A methionine lies amid the strands that form this site on the surface-adhesin protein E-like domain-containing protein of Calothrix elsteri. The binder is an antibody Fv, numbered sequentially along each chain, and residues not marked VH or VL are the target's. All structures and binding effects here, however believable, are computed rather than measured.

Target: MFKKLTLGALLALSFILPVKAENWVNVANDTDGNANYVDSDSILAHKTIEGRFVYWTMRASPSGYKKAEEVTNCRNRTAGLLKLVSYTKSWHLIDSMRIDDVRMNSVVPGSVGEGIHDYVCQ

Starting design: VH: QVQLPESGPRLVKPSETLSLTCSVSGESINSNWIVDTWIRQHPGKGLEWIGNILNGEYIFYSPSLKTRLTISIDTSKNQFYLRLNSATAADTAVYYCARQETSTDYDTDDYRIPAVWGQGTTVTVSS VL: DIVMTQSPLSLPVTPGEPASISCRSSQSLLSDDGLNLLDWYLQKPGQSPQLLIYLASNRASGVPDRFSGSGSGTYFTLKISRVEAEDVGVYYCMQRVRVRFTFGQGTKVEIK

Here is the predicted structure of the unmutated complex.
Amino acid sequence: MFKKLTLGALLALSFILPVKAENWVNVANDTDGNANYVDSDSILAHKTIEGRFVYWTMRASPSGYKKAEEVTNCRNRTAGLLKLVSYTKSWHLIDSMRIDDVRMNSVVPGSVGEGIHDYVCQ
Amino acid sequence: QVQLPESGPRLVKPSETLSLTCSVSGESINSNWIVDTWIRQHPGKGLEWIGNILNGEYIFYSPSLKTRLTISIDTSKNQFYLRLNSATAADTAVYYCARQETSTDYDTDDYRIPAVWGQGTTVTVSS
Amino acid sequence: DIVMTQSPLSLPVTPGEPASISCRSSQSLLSDDGLNLLDWYLQKPGQSPQLLIYLASNRASGVPDRFSGSGSGTYFTLKISRVEAEDVGVYYCMQRVRVRFTFGQGTKVEIK
Repeated sequence: MFKKLTLGALLALSFILPVKAENWVNVANDTDGNANYVDSDSILAHKTIEGRFVYWTMRASPSGYKKAEEVTNCRNRTAGLLKLVSYTKSWHLIDSMRIDDVRMNSVVPGSVGEGIHDYVCQ
Repeated sequence: QVQLPESGPRLVKPSETLSLTCSVSGESINSNWIVDTWIRQHPGKGLEWIGNILNGEYIFYSPSLKTRLTISIDTSKNQFYLRLNSATAADTAVYYCARQETSTDYDTDDYRIPAVWGQGTTVTVSS
Repeated sequence: DIVMTQSPLSLPVTPGEPASISCRSSQSLLSDDGLNLLDWYLQKPGQSPQLLIYLASNRASGVPDRFSGSGSGTYFTLKISRVEAEDVGVYYCMQRVRVRFTFGQGTKVEIK
């Protein structure tokens, strides 16, 4: 359950603005109908590599939630996984894994990954 | 209960390709996280990680084997595969596949992280 | 790689008595999410490994409550409150804080 906050909605909430803002935008649904989101407030440019961004994604499913920290290269249309975290339906943390050997793979046309990449890269 | 029999040739000649299949069967749990793994155990030694597949999408390889190693998956057959090229006697081992998955109870929000290993298959590399 | 070091490597036991196995890691296994990503396995003679403890302290399904895990960061302990004959085998700790899993050397538990 996500609330979209526009700039005007953020001003309406200004009395309680969070220190860590999250803004989950639904960018794709997989073939099973599971919604996939990007946290638009988490998108950060890579410090040294132009066209490369780091951001968080989330997949909502009947079994719970998966969050991922991902990296993309908008210039060559590649993406990789930095971290994966799983939660129950009530948002209890279950498991976590960090990727030490990040591999950048080509974005697959028609995939959820393409929807994420296109959103991040505009 | 999930079962993971490994199959493939048990005798491999040096320089040939070691090729194994893990066939996953049994009732899968209601999971939002699946890790499929290849592990081997040399005679009289401990366990060595070979590689894994996260959620059927992301594949990772042991650096010491990476140049010879291919791991793949066929979700329609519920199978995942190990190919190790240019086999040598040093590749003689028992090979295991394993699956870890998270089980969530929607009614109680309880969870478990079961891990099930196959029975293992001995592969001998010798002339 | 994260190096996992178990002690002792060999543990002869008398049935009915407690046993303790330690596992040290070269890097912290405490994730930035607050999870200790350390599992314990038992490989009984002639069998494949079976999960005993996940996330440092949680017993896997069907594991008797005489098994317990504790620890955080870089030091972890598996305890058996009263050893039974069926508990013989090689015990391994495994980290999965990183996708490249690593195992301890194993601790062989056998009856005196």

## VH 58, 60 and 109

What follows from VH Tyr58→Thr and Phe60→Leu in CDR-H2, with VH Asp109→Glu in CDR-H3? Predicted affinity falls sharply, and no reliable pose emerges. The two rings originally rest on Leu81 and Ile99, while VH Asp109 hydrogen-bonds across the loop from Thr88 to His92. Smaller side chains may leave gaps and a longer acid may overshoot, but their effects cannot be separated.

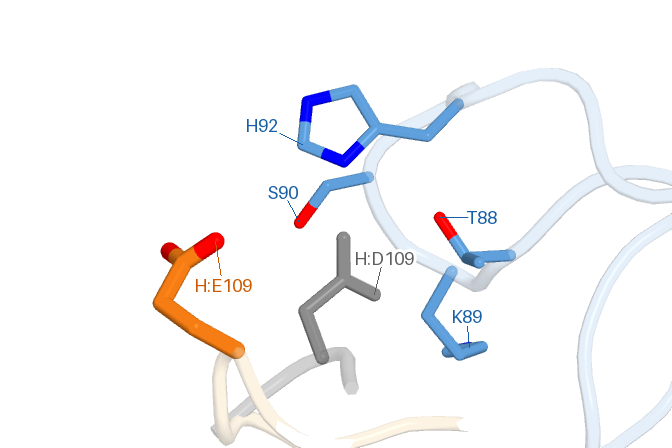
VH Asp109→Glu overlaid on the earlier pose by Thr88, Lys89, Ser90 and His92, with the old side chain gray, the new orange and the target blue. Here and below, any dashes link polar atoms that lie close in one sampled model; the description keeps to bonds found in a majority of the models.

## VH 54, VL 35 and VL 98

How do VH Leu54→His (CDR-H2), VL Leu35→Gly (CDR-L1) and VL Arg98→Lys (CDR-L3) fare together? Predicted affinity is far lower, with the pose uncertain. VH Leu54 had covered Leu84 and Met97, VL Leu35 had met Leu93 and Asp95, and VL Arg98 had paired with Asp100. Losing two hydrophobic side chains is a plausible cause.

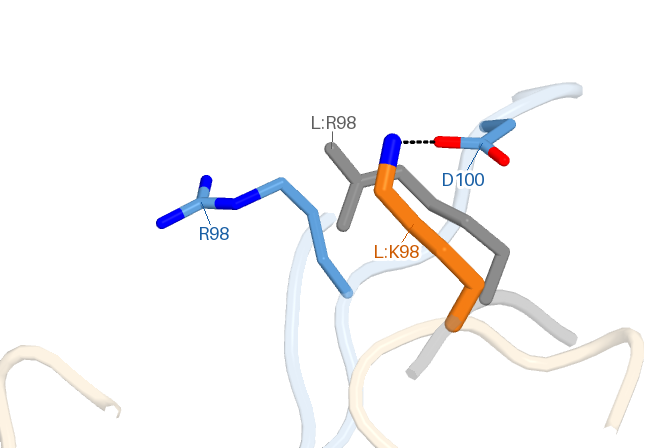
VL Arg98→Lys with target Arg98 and Asp100.

## VL 31

Does VL Ser31→Ala in CDR-L1 matter? Predicted affinity falls steeply, and the binder cannot be placed reliably. The serine only grazes Ser96, too little to explain this.

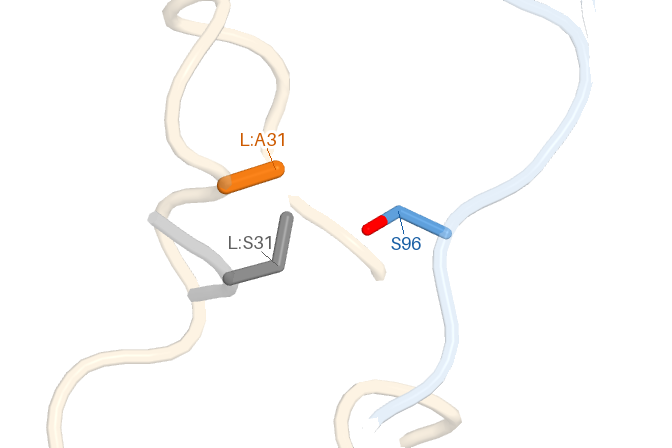
VL Ser31→Ala beside Ser96.

## VH 32, VH 33 and VL 33

What about VH Asn32→Val and Trp33→His in CDR-H1, with VL Asp33→Trp in CDR-L1? Predicted affinity is much lower, and no dependable pose remains. Valine cannot copy the asparagine's hydrogen bonds to the Tyr65 and Tyr87 backbone. Histidine is small for the tryptophan's patch, spanning Leu84 to Ser86 and Asp95 to Met97, and the VL edit removes the charge that paired with Lys83. Any of these could contribute.

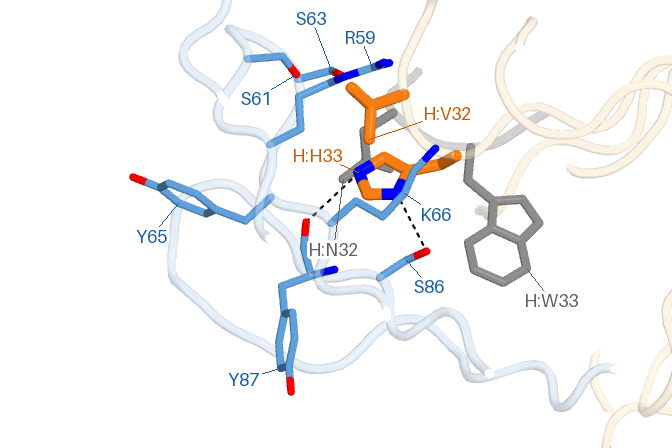
VH Trp33→His and Asn32→Val near Ser63, Tyr65, Ser86 and Tyr87.

## VH 31, VH 100 and VL 101

What comes of VH Ser31→Leu (CDR-H1), VH Gln100→Ala (CDR-H3) and VL Phe101→Leu (CDR-L3)? Predicted affinity falls. The glutamine's hydrogen bond to Asp95 and the phenylalanine's contact with Met97 disappear, and VH 31 brushes target Asp32 instead of Ser63. The pose moves, taking VH Trp33 from Val85, Ser86 and Asp95 toward Arg59 and Lys66. The shortened side chains may no longer anchor it.

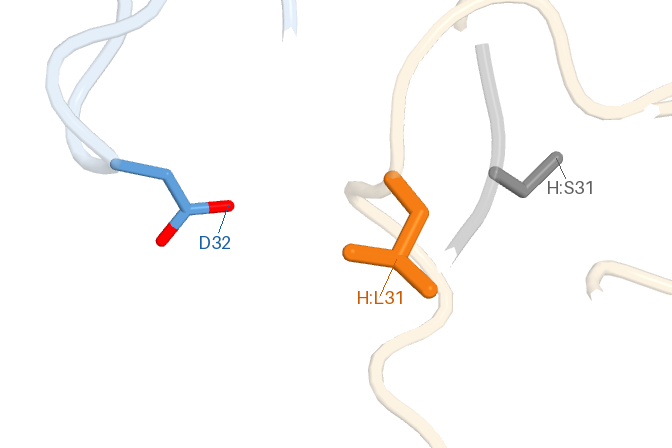
VH Ser31→Leu near target Asp32, with the old binder overlaid on the new pose.

## VL 32

What does VL Asp32→Gln do in CDR-L1? Predicted affinity falls a long way, leaving the pose in doubt. The aspartate forms salt bridges with Lys83 and Arg98, which a neutral amide cannot replace, so the charge probably matters.

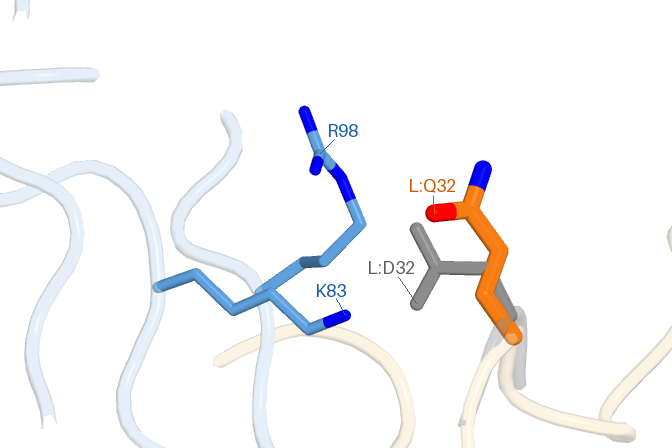
VL Asp32→Gln with target Lys83 and Arg98.

## VH 55

How does VH Asn55→Asp in CDR-H2 fare? Predicted affinity rises, and this becomes the working design. The asparagine only skims Lys66 and Leu84, whereas the aspartate forms a salt bridge with Lys66. It likely helps by adding a complementary charge with almost no change in shape.

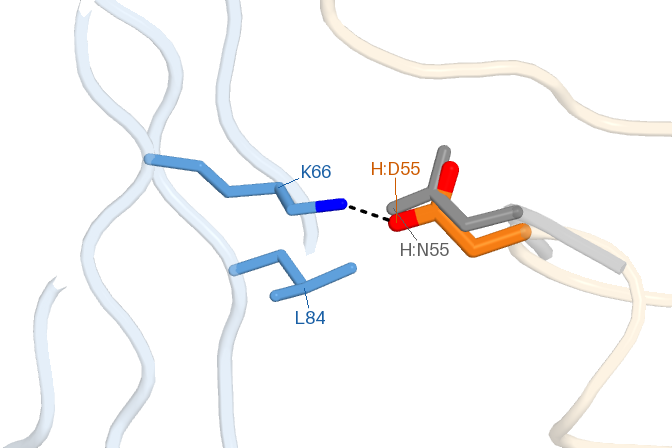
VH Asn55→Asp near Lys66 and Leu84.

## VL 31 again

What does VL Ser31→Ala do in the new working design? Predicted affinity is again far lower. Both side chains graze Ser96, and elsewhere VH Ile113 loses contact with Ile94. These small differences leave the drop unexplained, though the hydroxyl might help shape CDR-L1.

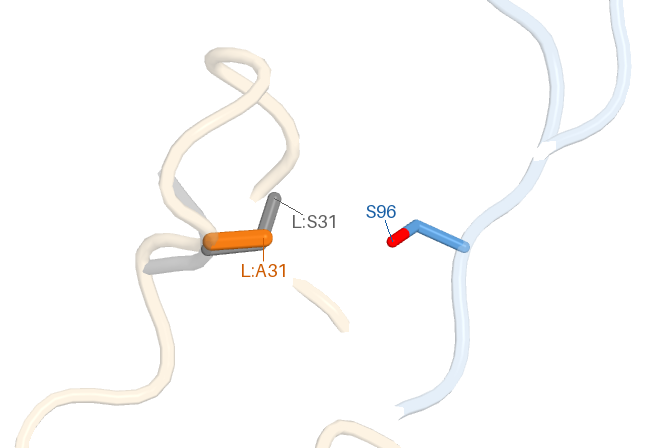
VL Ser31→Ala next to Ser96.

## VH 106, VL 32 and VL 33

What if VH Tyr106→Trp in CDR-H3 joins VL Asp32→Gly and Asp33→Lys? Predicted affinity falls heavily, with no trustworthy pose. In the working design, the tyrosine leans on Pro62, VL Asp32 lightly meets Lys83 and Arg98, and VL Asp33 pairs with Lys83 and hydrogen-bonds to Ser96. A lysine facing Lys83 may be repelled, although no edit is isolated.

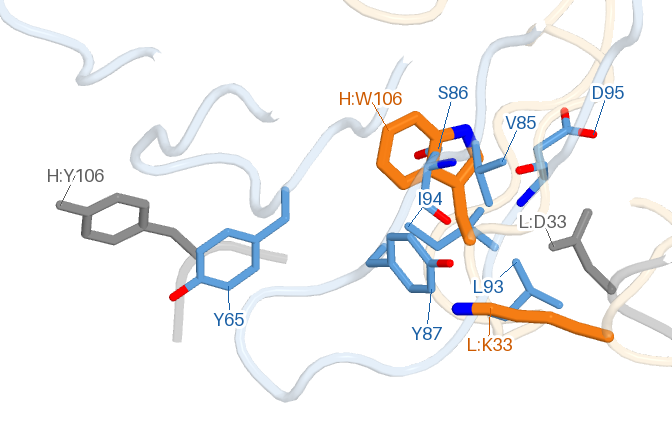
VL Asp33→Lys and VH Tyr106→Trp overlaid on the earlier pose, near Tyr65, Val85, Tyr87 and Leu93.

## VL 55

What is the effect of VL Leu55→Asn in CDR-L2? Predicted affinity is much lower. The leucine faintly touches Ile94 and Asp95, the asparagine only Ile94. A polar amide may suit that hydrophobic neighbour poorly, but the contacts hardly account for so large a loss.

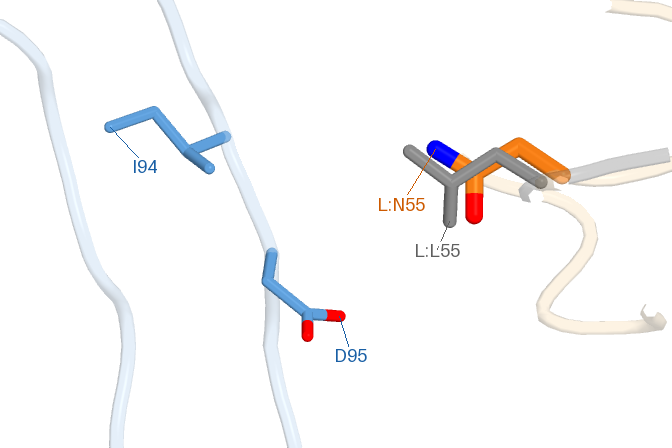
VL Leu55→Asn near Ile94 and Asp95.

## VL 98

What happens with VL Arg98→Ile? Predicted affinity is higher, and the edit joins the working design. Both side chains lie against target Arg98 and Asp100, and the starting salt bridge was already absent. Isoleucine may help by keeping the contact while removing a positive charge beside the target's arginine.

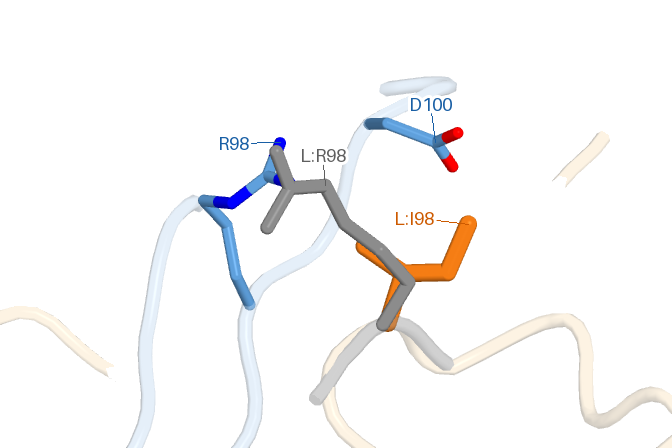
VL Arg98→Ile with target Arg98 and Asp100.

## VH 59

Where does VH Ile59→Asp in CDR-H2 lead? Predicted affinity falls. A glancing contact with Arg103 becomes a salt bridge and a backbone hydrogen bond, while hydrogen bonds from CDR-H1 to Ser63 are rearranged or lost. The contacts give no clear cause, but they show that a new salt bridge guarantees nothing.

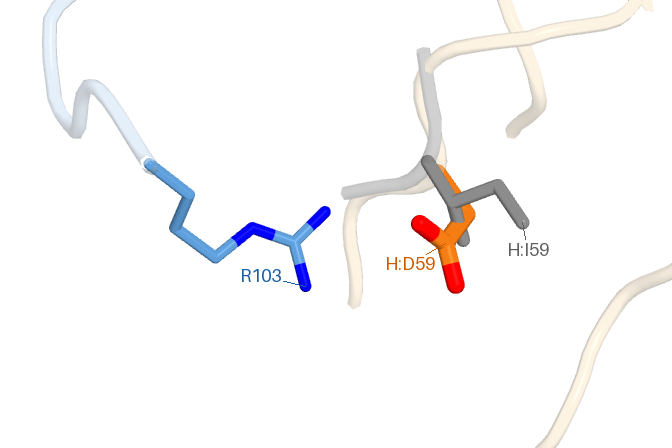
VH Ile59→Asp beside Arg103.

## VH 32, VH 103 and VL 33

How do VH Asn32→Gln, VH Ser103→Leu (CDR-H3) and VL Asp33→Glu work together? Predicted affinity rises, and all three enter the working design. The longer amide trades hydrogen bonds to the Ser63, Tyr65 and Tyr87 backbone for bonds with Lys66 and contact with Ser86. The glutamate keeps the aspartate's partners, Lys83 included, and VH 103 makes no lasting contact either way. Met97 also exchanges VH Trp33 for VH Val35 and Leu54. No single edit can take the credit.

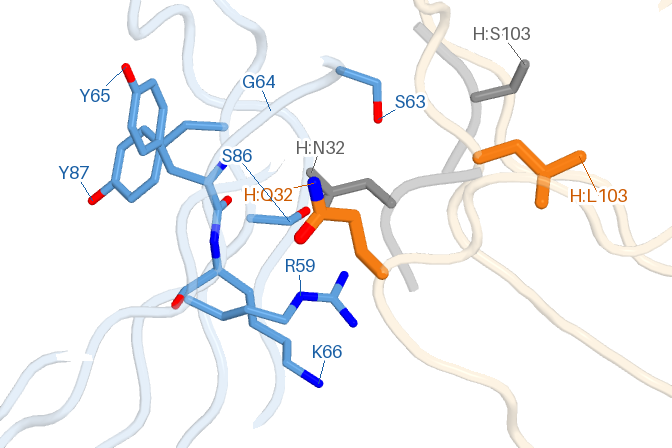
VH Asn32→Gln and Ser103→Leu near Ser63, Tyr65, Lys66, Ser86 and Tyr87.

## VH 58

Does VH Tyr58→His make a difference? Predicted affinity is about level, and the working design keeps tyrosine. Histidine holds on to Leu81 but loses Gly80 and Asn105, while VH Gln32 gains a hydrogen bond to Ser86. A smaller ring seems sufficient here.

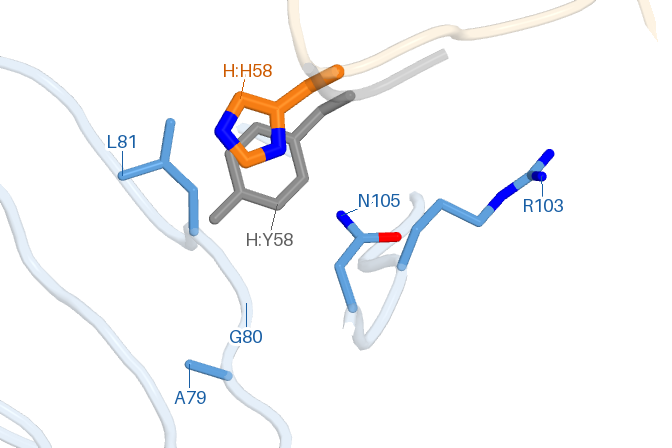
VH Tyr58→His near Gly80, Leu81 and Asn105.

## VH 111

What results from VH Tyr111→Gly in CDR-H3? Predicted affinity is lower. The ring's contact with Ile94 vanishes, and CDR-H1 resettles, with VH Gln32 reaching Ile94. Glycine probably gives up useful cover and loosens the loop.

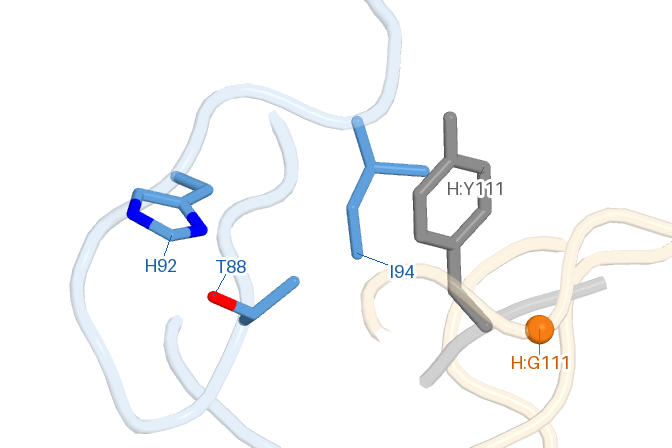
VH Tyr111→Gly near Thr88, His92 and Ile94.

## What the target favors

The best design carries VH Asn32→Gln, Asn55→Asp and Ser103→Leu with VL Asp33→Glu and Arg98→Ile. Its predicted affinity is far higher than at the start, and its modelled interface is confident.

Final design: VH: QVQLPESGPRLVKPSETLSLTCSVSGESINSQWIVDTWIRQHPGKGLEWIGNILDGEYIFYSPSLKTRLTISIDTSKNQFYLRLNSATAADTAVYYCARQETLTDYDTDDYRIPAVWGQGTTVTVSS VL: DIVMTQSPLSLPVTPGEPASISCRSSQSLLSDEGLNLLDWYLQKPGQSPQLLIYLASNRASGVPDRFSGSGSGTYFTLKISRVEAEDVGVYYCMQRVIVRFTFGQGTKVEIK

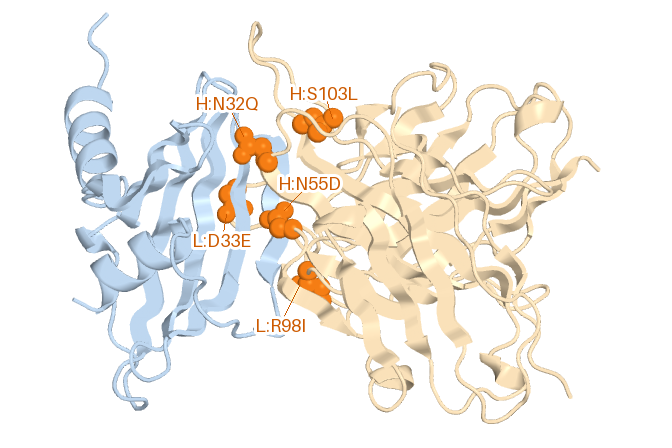
The final complex, with the target pale blue, the binder pale orange and the changed side chains as orange spheres.

The predictions favor hydrophobic cover over the strands: VH Trp33 and Leu54 at Leu84, VH Phe60 at Ile99, VH Tyr111 at Ile94, and tyrosine or histidine at VH 58 against Leu81. Around that cover, they favor acids at VH 55 for Lys66 and at VL 32 and 33 for Lys83, and isoleucine over arginine at VL 98. VH Gln32 and Asp109 supply hydrogen bonds, though neither is tested alone.

The predictions argue against neutralizing VL Asp32, stripping the ring from VH 111 or putting aspartate at VH 59. They also favor keeping VL Ser31 and Leu55, which matter more than their light contacts suggest.